# Side-chain requirements of a nanobody directed at a streptococcal type VII secretion protein

The chemical problem at this site was to cover nonpolar side chains and pair with an exposed strand edge while accommodating nearby charges of both signs. The target was a type VII secretion protein from Streptococcus, possibly a single domain of it, and the binder was a nanobody. No experimental data were involved: all structures and binding effects were predicted by computation.

Target sequence: MKIITVGIKWREQIYDLKLPTQVSFKRVKELICESFSMMNQELPSHFDLQVTNKSIVFYDDDQIADFPLGNGDQLEIVGRKK

Starting nanobody: QVQLQESGGGLVQAGGSLRLSCAASGTNLRLSLMGWYRQAPGKERELVASIFSGRLTDYADSVKGRFTISRDNAKNTVYLQMNSLKPEDTAVYYCAVDKILLPADEKESDYWGQGTQVTVSS

Modelled complex:
């Protein structure tokens, strides 16, 4: 299986996320949420991922493999407005 | 505080079966990349099977069709079912786990069991 490692920024901290590219964006969000919960950190109930320096918008059913993401790309967790 | 406990090794005749277990504490295997590795005397350690987040699996060519990796959600345990065993499968088998999300400045991301001996007699 093809695994990439991307940076995830939340507040002032960067995390490394290992993921196979054949997963949905919804699945990626679930893994992030569960992982932060295991570290006793709360995330917004609804959030998006913004890709640094790339104009990429993910919908829940999108497959990560269909997008130009690779090792070393950076994403930021962004809470949604009310 | 991740701890891995391997079990299920032993002596078996060629053509037989064994099931290895790797019970984890201090992490959720659903949130991990797990692999079974083996090392025979005088050989380098090799990856045998892997499972990502308890769902996506991959196998070394030498074990495809004979070995199956699986997870028990309730027990936080990963298994390696080994069928049609051959003398060349004789090795110490290790489980290893890698967390899928870590602070970028953290150096230690993988953890290893102590290994379990599998011996296949002809």
């Amino acid at each position: 299986m093809k695994i990439i490692t991307v940076g995830i920024k939340w507040r002032e901290q960067i995390y490394d996320l290992k993921l196979p590219t054949q997963v949905s964006f919804k699945r990626v969000k679930e893994l992030i949420c569960e992982s932060f919960s295991m570290m006793n950190q709360e995330l917004p109930s609804h959030f998006d991922l913004q890709v640094t320096n790339k104009s990429i918008v993910f919908y829940d059913d999108d497959q990560i493999a269909d997008f130009p993401l690779g090792n070393g790309d950076q994403l930021e967790i962004v809470g949604r407005k009310k | 505080q991740v701890q891995l406990q391997e079990s299920g090794g032993g002596l078996v005749q060629a053509g037989g079966s064994l099931r290895l277990s790797c019970a984890a504490s201090g992490t959720n295997l659903r949130l991990s990349l797990m692999g079974w590795y083996r090392q025979a005397p005088g050989k380098e350690r090799e990856l045998v099977a892997s499972i990502f987040s308890g769902r996506l699996t991959d196998y070394a060519d030498s074990v495809k069709g004979r070995f199956t990796i699986s997870r028990d959600n309730a027990k936080n345990t990963v298994y390696l079912q080994m069928n049609s065993l051959k003398p060349e499968d004789t090795a110490v088998y290790y489980c290893a786990v890698d967390k899928i999300l870590l602070p970028a400045d953290e150096k230690e991301s993988d953890y290893w069991g102590q290994g379990t001996q599998v011996t296949v007699s002809s």

Residues are numbered sequentially along each chain, without an antibody numbering scheme. The nanobody's CDR3 loop initially ran along the target strand from Ile14 to Lys18. CDR2 lay against target Met1, Pro20 and Arg27, and CDR1 met the helix bearing target Glu34 and Met38. Each variant was made from the best design so far and compared with it.

## The strand edge

Mutating alanine 104 to arginine in CDR3 was predicted to strengthen binding. Alanine had formed a backbone hydrogen bond with target Ile14 and touched Ile14 and Tyr15. Arginine kept the Ile14 contacts and exchanged Tyr15 for a salt bridge with target Asp16. Its long, positive side chain probably helped by reaching a carboxylate that alanine could not pair with. This variant became the best design so far.

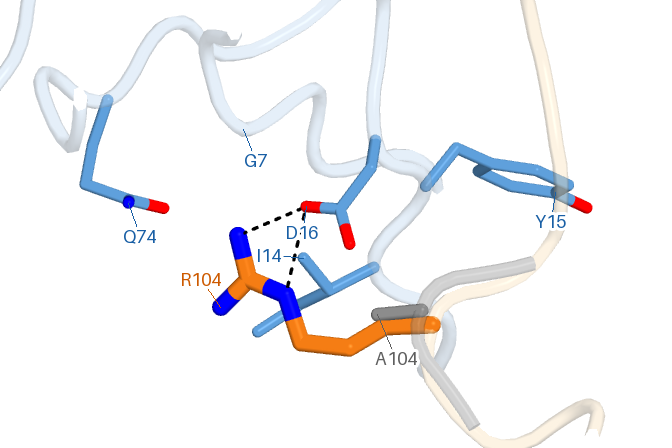
Alanine 104 to arginine near target Ile14, Tyr15 and Asp16, with the old side chain gray, the new one orange and target residues blue. These views use one predicted model apiece and draw its polar contacts as dashes; the discussion ignores those that don't recur across predictions.

## The nonpolar surfaces and their margins

Phenylalanine 52 to valine with serine 53 to asparagine, both in CDR2, was disfavored by the calculation. The phenyl ring had spanned target Met1, Lys18, Leu19, Pro20 and Leu31, whereas valine reached only Pro20. Asparagine replaced serine's hydrogen bond to target Arg27 with a contact to target Leu31. Lost nonpolar coverage was a plausible cause, although neither mutation was isolated.

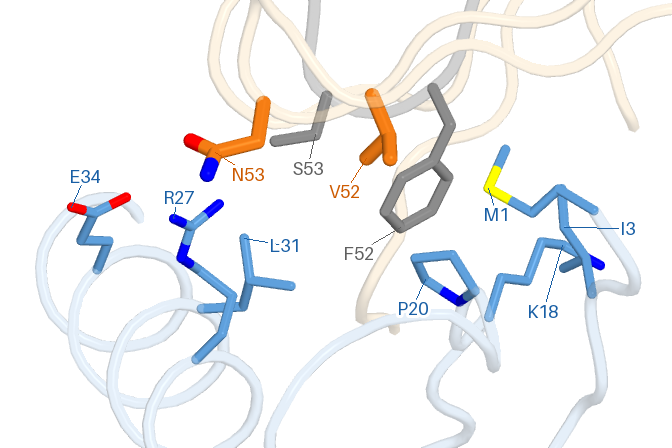
Phenylalanine 52 to valine and serine 53 to asparagine, with target Met1, Pro20, Arg27 and Leu31.

With leucine 31 to valine in CDR1 and leucine 101 to phenylalanine in CDR3, predicted binding was unchanged. Valine still touched target Glu34 and Met38. Phenylalanine kept leucine's contacts with target Tyr15, Leu17, Ser35 and Phe36 and added Ile8 and Met39. The site apparently had room for a ring, but the pair brought no net gain and was not retained.

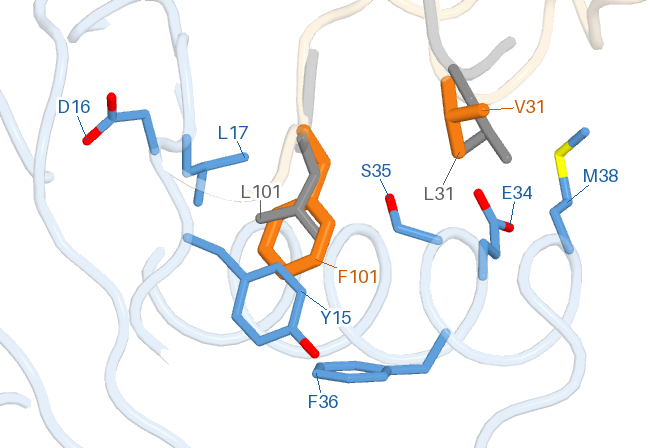
Leucine 31 to valine and leucine 101 to phenylalanine, with target Tyr15, Leu17, Phe36 and Met38.

Arginine 55 to aspartate in CDR2, together with leucine 102 to isoleucine in CDR3, was favored by the calculation. Neither residue at 55 made a persistent target contact, and both at 102 formed a backbone hydrogen bond with target Asp16, so the contacts did not explain the gain. A less positive CDR2 may have suited nearby target Arg27. Both mutations were carried forward.

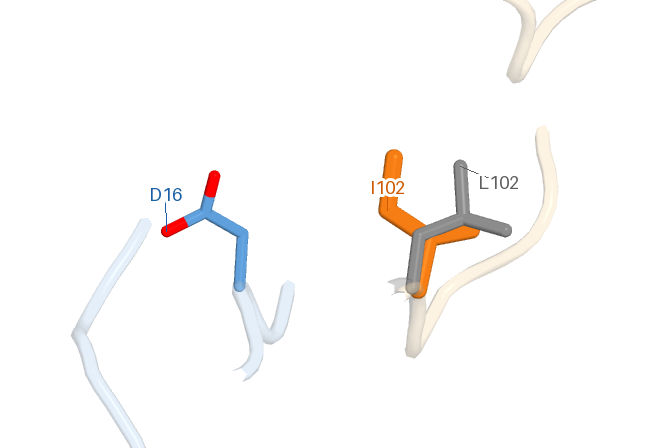
Leucine 102 to isoleucine beside target Asp16.

Combining phenylalanine 52 to leucine with arginine 104 to lysine was predicted to weaken binding. Leucine kept target Met1 and Pro20 but lost Leu19 and Leu31. Lysine preserved the backbone bond to target Ile14 and the Asp16 salt bridge, though it lay less closely against Asp16. Either mutation could have contributed, but a smaller residue at 52 again accompanied a loss.

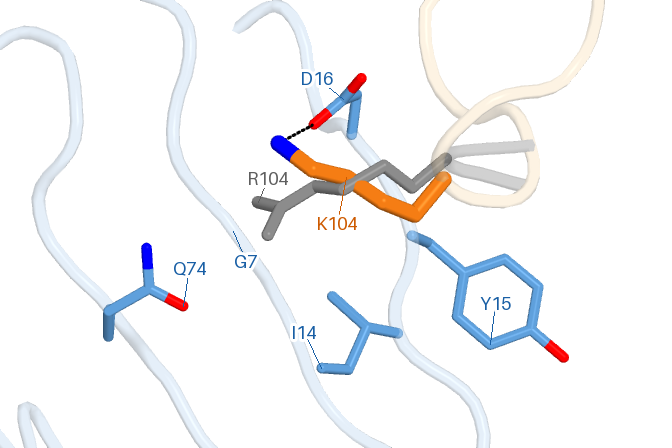
Arginine 104 to lysine near target Ile14, Tyr15 and Asp16.

For leucine 56 to valine in CDR2 with isoleucine 100 to phenylalanine in CDR3, the predicted effect was negative. Valine kept target Met1 but lost Pro20. Phenylalanine retained isoleucine's backbone bond to target Lys18 and its contact with target Leu31, adding Leu17 and Ile32, while binder Phe52 lost target Leu19. The rigid ring may have shifted the fit, or the shorter residue at 56 may have been responsible.

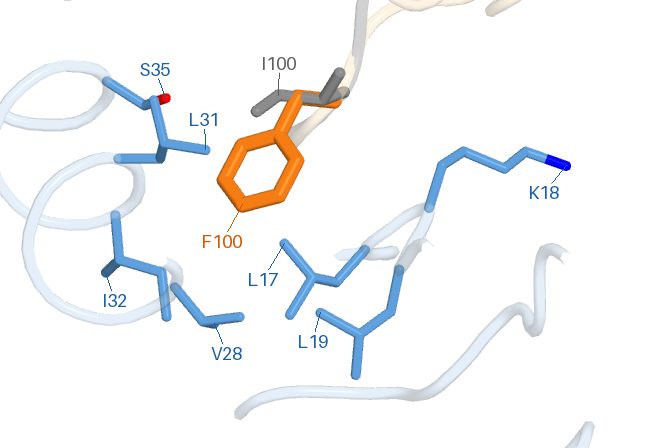
Isoleucine 100 to phenylalanine among target Leu17, Lys18, Leu31 and Ile32.

After mutation of serine 53 to valine and glycine 54 to aspartate, predicted binding was improved. Valine gave up serine's hydrogen bond to target Arg27 and settled against target Pro20 and Leu31. Aspartate formed a salt bridge with Arg27, where glycine had made no lasting contact. Nonpolar coverage and charge pairing plausibly outweighed losses elsewhere, including the salt bridge from binder Asp98 to target Lys18. The shares of the two mutations were unresolved, and both entered the best design so far.

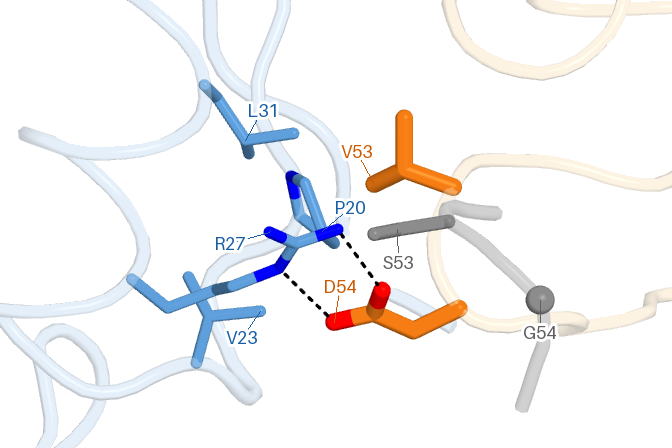
Serine 53 to valine and glycine 54 to aspartate, with target Pro20, Arg27 and Leu31.

## The groove between strand and helix

Isoleucine 100 to methionine with aspartate 105 to serine, both in CDR3, was predicted to be harmless. Flexible, nonpolar methionine reproduced isoleucine's contacts with target Leu17 and Leu31 and its backbone bond to Lys18. Serine lost only a marginal contact with target Gln13. Neither mutation was kept.

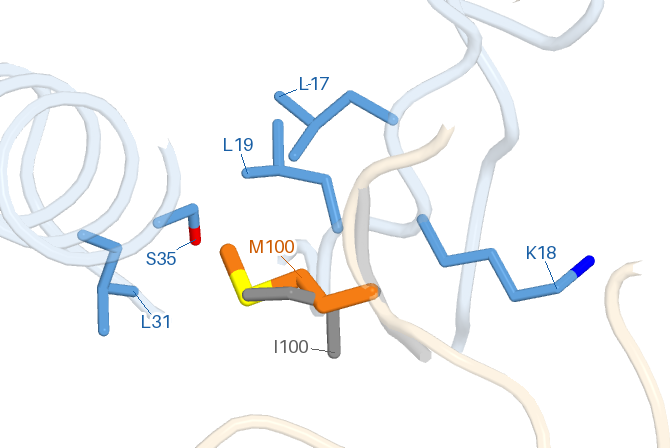
Isoleucine 100 to methionine near target Leu17, Lys18 and Leu31.

The calculation disfavored leucine 101 to aspartate combined with isoleucine 102 to threonine. Aspartate gained a hydrogen bond to target Ser35 and a contact with Met39, but lost Tyr15 and placed a charge against Leu17 and Phe36. Threonine kept the backbone bond to target Asp16. The hydrogen bond probably could not repay the cost of removing water from a carboxylate in such nonpolar surroundings.

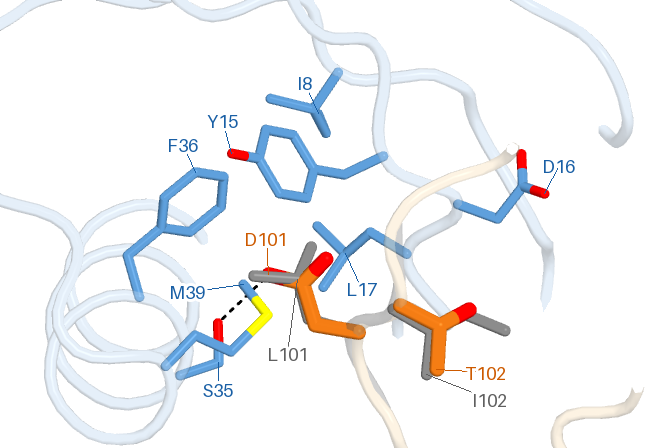
Leucine 101 to aspartate and isoleucine 102 to threonine, with target Tyr15, Asp16, Leu17, Ser35 and Phe36.

## The periphery and the groove

Asparagine 28 to serine in CDR1, paired with isoleucine 100 to methionine, left predicted binding unchanged. The shorter serine only grazed target Met38, against which asparagine had rested, and methionine again matched isoleucine's contacts. The Met38 contact from position 28 appeared to matter little, and the variant was set aside.

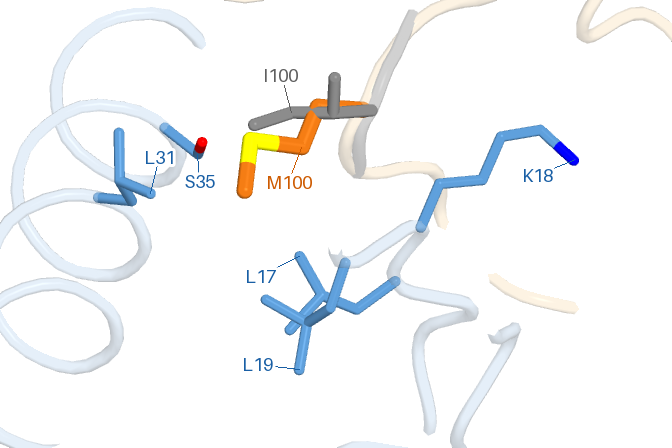
Isoleucine 100 to methionine with target Leu17, Lys18 and Leu31.

The predicted effect of arginine 30 to glycine in CDR1 with lysine 107 to glycine in CDR3 was neutral. Gly30 lost both the salt bridge with target Glu34 and the proximity to the like charge of target Arg27, changes that may have offset each other. Position 107 had no stable target contact either way, and binder Asp98 regained its salt bridge with target Lys18. The glycines were not adopted.

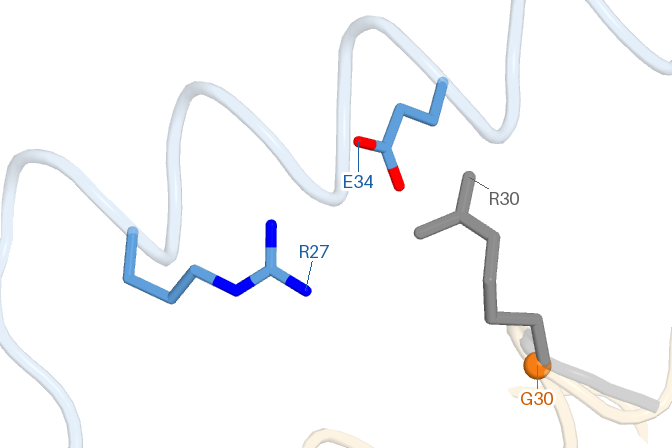
Arginine 30 to glycine near target Arg27 and Glu34.

Aspartate 58 to glutamate in CDR2 with isoleucine 100 to methionine was neither favored nor disfavored by the calculation. The longer glutamate lay against target Met1, which aspartate had only brushed. Methionine preserved isoleucine's contacts, while binder Phe52 lost target Leu19. These small shifts gave no net advantage, and the pair was dropped.

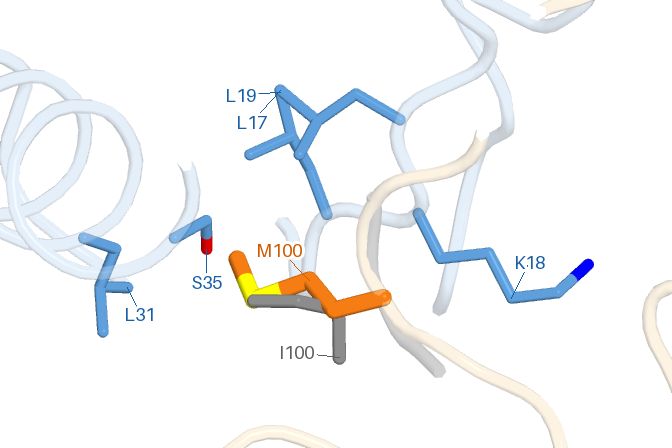
Isoleucine 100 to methionine beside target Leu17, Leu19 and Leu31.

When isoleucine 100 to methionine was joined by arginine 104 to lysine, predicted binding stayed about the same. Methionine kept the groove contacts, and lysine maintained the backbone bond to target Ile14 and the salt bridge with Asp16. Neither was retained, but the apparent tolerance of lysine suggested that Leu52 had caused the earlier loss when the two were combined.

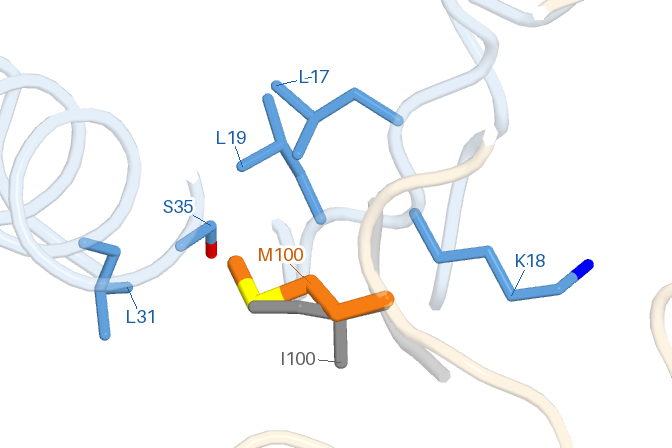
Isoleucine 100 to methionine amid target Leu17, Lys18 and Ser35.

On its own, isoleucine 100 to methionine was predicted to be harmless. The contacts with target Leu17, Lys18 and Leu31 persisted, and binder Leu101 additionally reached target Met39. Methionine was thus unlikely to have masked effects of its partner mutations in earlier variants. Isoleucine remained in place.

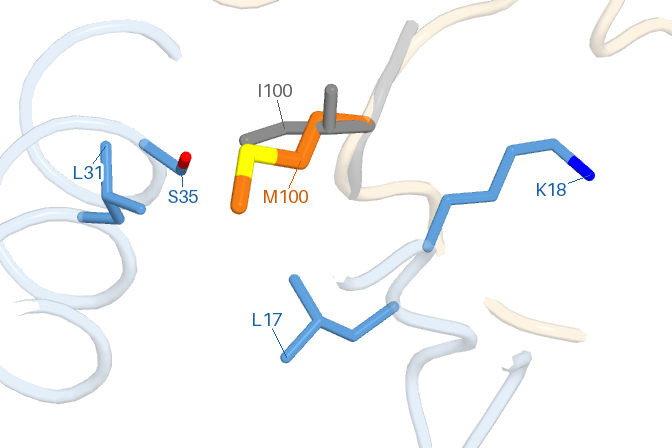
Isoleucine 100 to methionine with target Leu17, Lys18, Leu31 and Ser35.

Aspartate 58 to glutamate alone also left predicted binding unchanged. This time both acids merely skimmed target Met1, although binder Leu56 gained a contact with it. The extra methylene offered no evident benefit at this margin and was not kept.

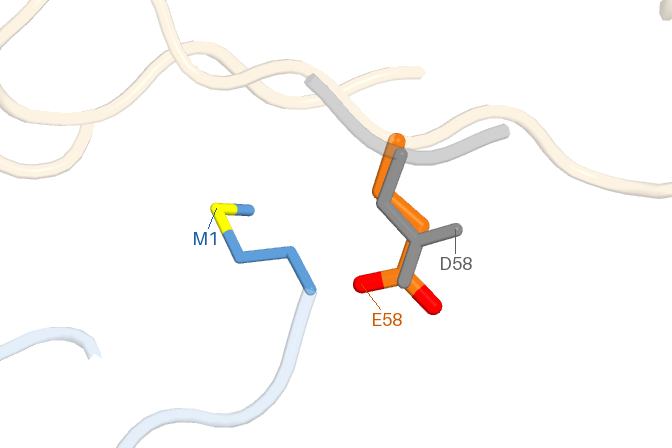
Aspartate 58 to glutamate beside target Met1.

## The helix charges and the CDR3 backbone

Arginine 30 to aspartate with isoleucine 102 to threonine had a neutral predicted effect. Aspartate lacked arginine's salt bridge with target Glu34 and its closeness to Arg27, and binder Asp98 again paired with target Lys18. Threonine preserved the main-chain bond to target Asp16. The variant was not adopted, but it pointed to Asp101 as the likely liability in the earlier pairing with Thr102.

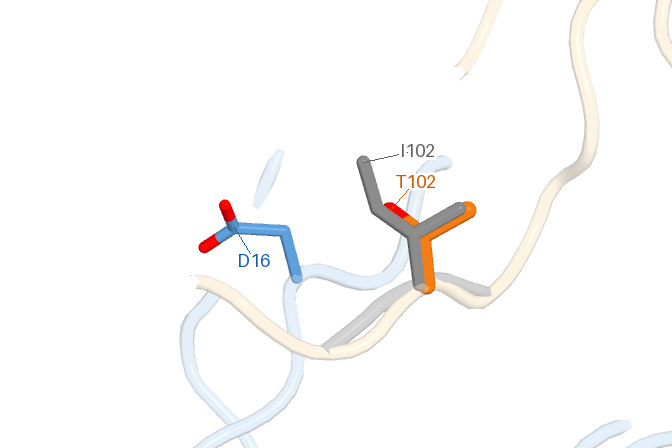
Isoleucine 102 to threonine next to target Asp16.

Isoleucine 100 to threonine with proline 103 to valine in CDR3 was predicted to weaken binding greatly. The smaller, polar threonine lost target Leu17 and Leu31 and the backbone bond to Lys18. Valine exchanged proline's contact with target Tyr15 for a contact and backbone bond with Asp16. Binder Leu101 took over the Lys18 bond and lost target Tyr15 and Ser35. The loop appeared to have slipped along the strand, which could have followed from losing the nonpolar anchor, proline's rigidity or both.

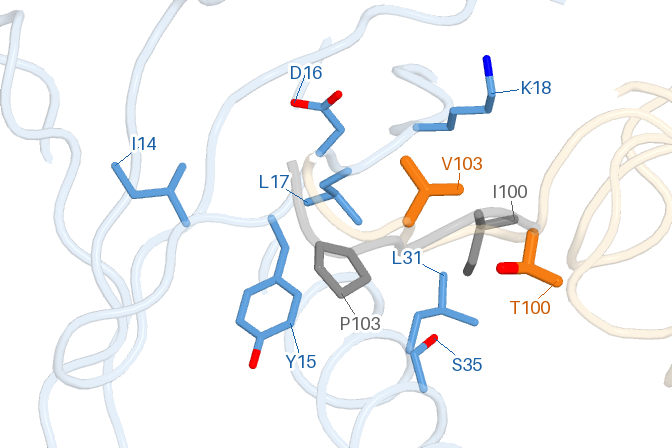
Isoleucine 100 to threonine and proline 103 to valine, with target Tyr15, Asp16, Leu17, Lys18 and Leu31.

Arginine 30 to glycine by itself was predicted to be harmless and was not retained. Glycine had no enduring target contact, so both the attraction to target Glu34 and the presumed repulsion from Arg27 disappeared. Arginine apparently contributed little overall between these opposite charges.

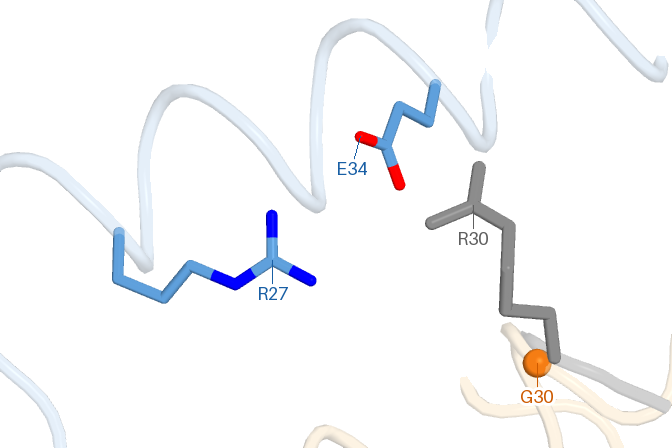
Arginine 30 to glycine with target Arg27 and Glu34.

## What the predictions favor

The best design overall carried serine 53 to valine, glycine 54 to aspartate, arginine 55 to aspartate, leucine 102 to isoleucine and alanine 104 to arginine. Its predicted binding was greatly improved over the start, and its interface was modelled with confidence.

Final nanobody: QVQLQESGGGLVQAGGSLRLSCAASGTNLRLSLMGWYRQAPGKERELVASIFVDDLTDYADSVKGRFTISRDNAKNTVYLQMNSLKPEDTAVYYCAVDKILIPRDEKESDYWGQGTQVTVSS

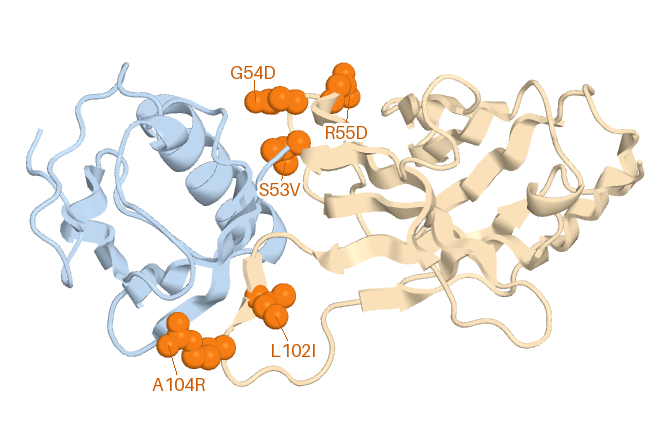
The final complex, with the target pale blue, the binder pale orange and side chains that differ from the start shown as orange spheres.

The predictions favored a CDR3 paired with the target strand through the backbone of binder positions 100, 102 and 104, with proline retained at 103. They supported isoleucine or methionine at 100, against target Leu17 and Leu31, and leucine or phenylalanine at 101, against target Tyr15 and Phe36. Position 104 was best served by a long positive side chain facing target Asp16, with arginine the only individually demonstrated gain.

In CDR2, the calculations favored keeping Phe52 and Leu56 around target Pro20, with nonpolar Val53 beside them and Asp54 facing target Arg27. Asp55 was favored together with Ile102, for unclear reasons. Binder positions 28, 30, 31, 58, 105 and 107 appeared tolerant of the mutations tried.

The changes to avoid, each inferred from paired mutations, were a smaller residue at 52, a charge at 101, phenylalanine at 100 with a shortened 56, and above all threonine at 100 with the loss of Pro103.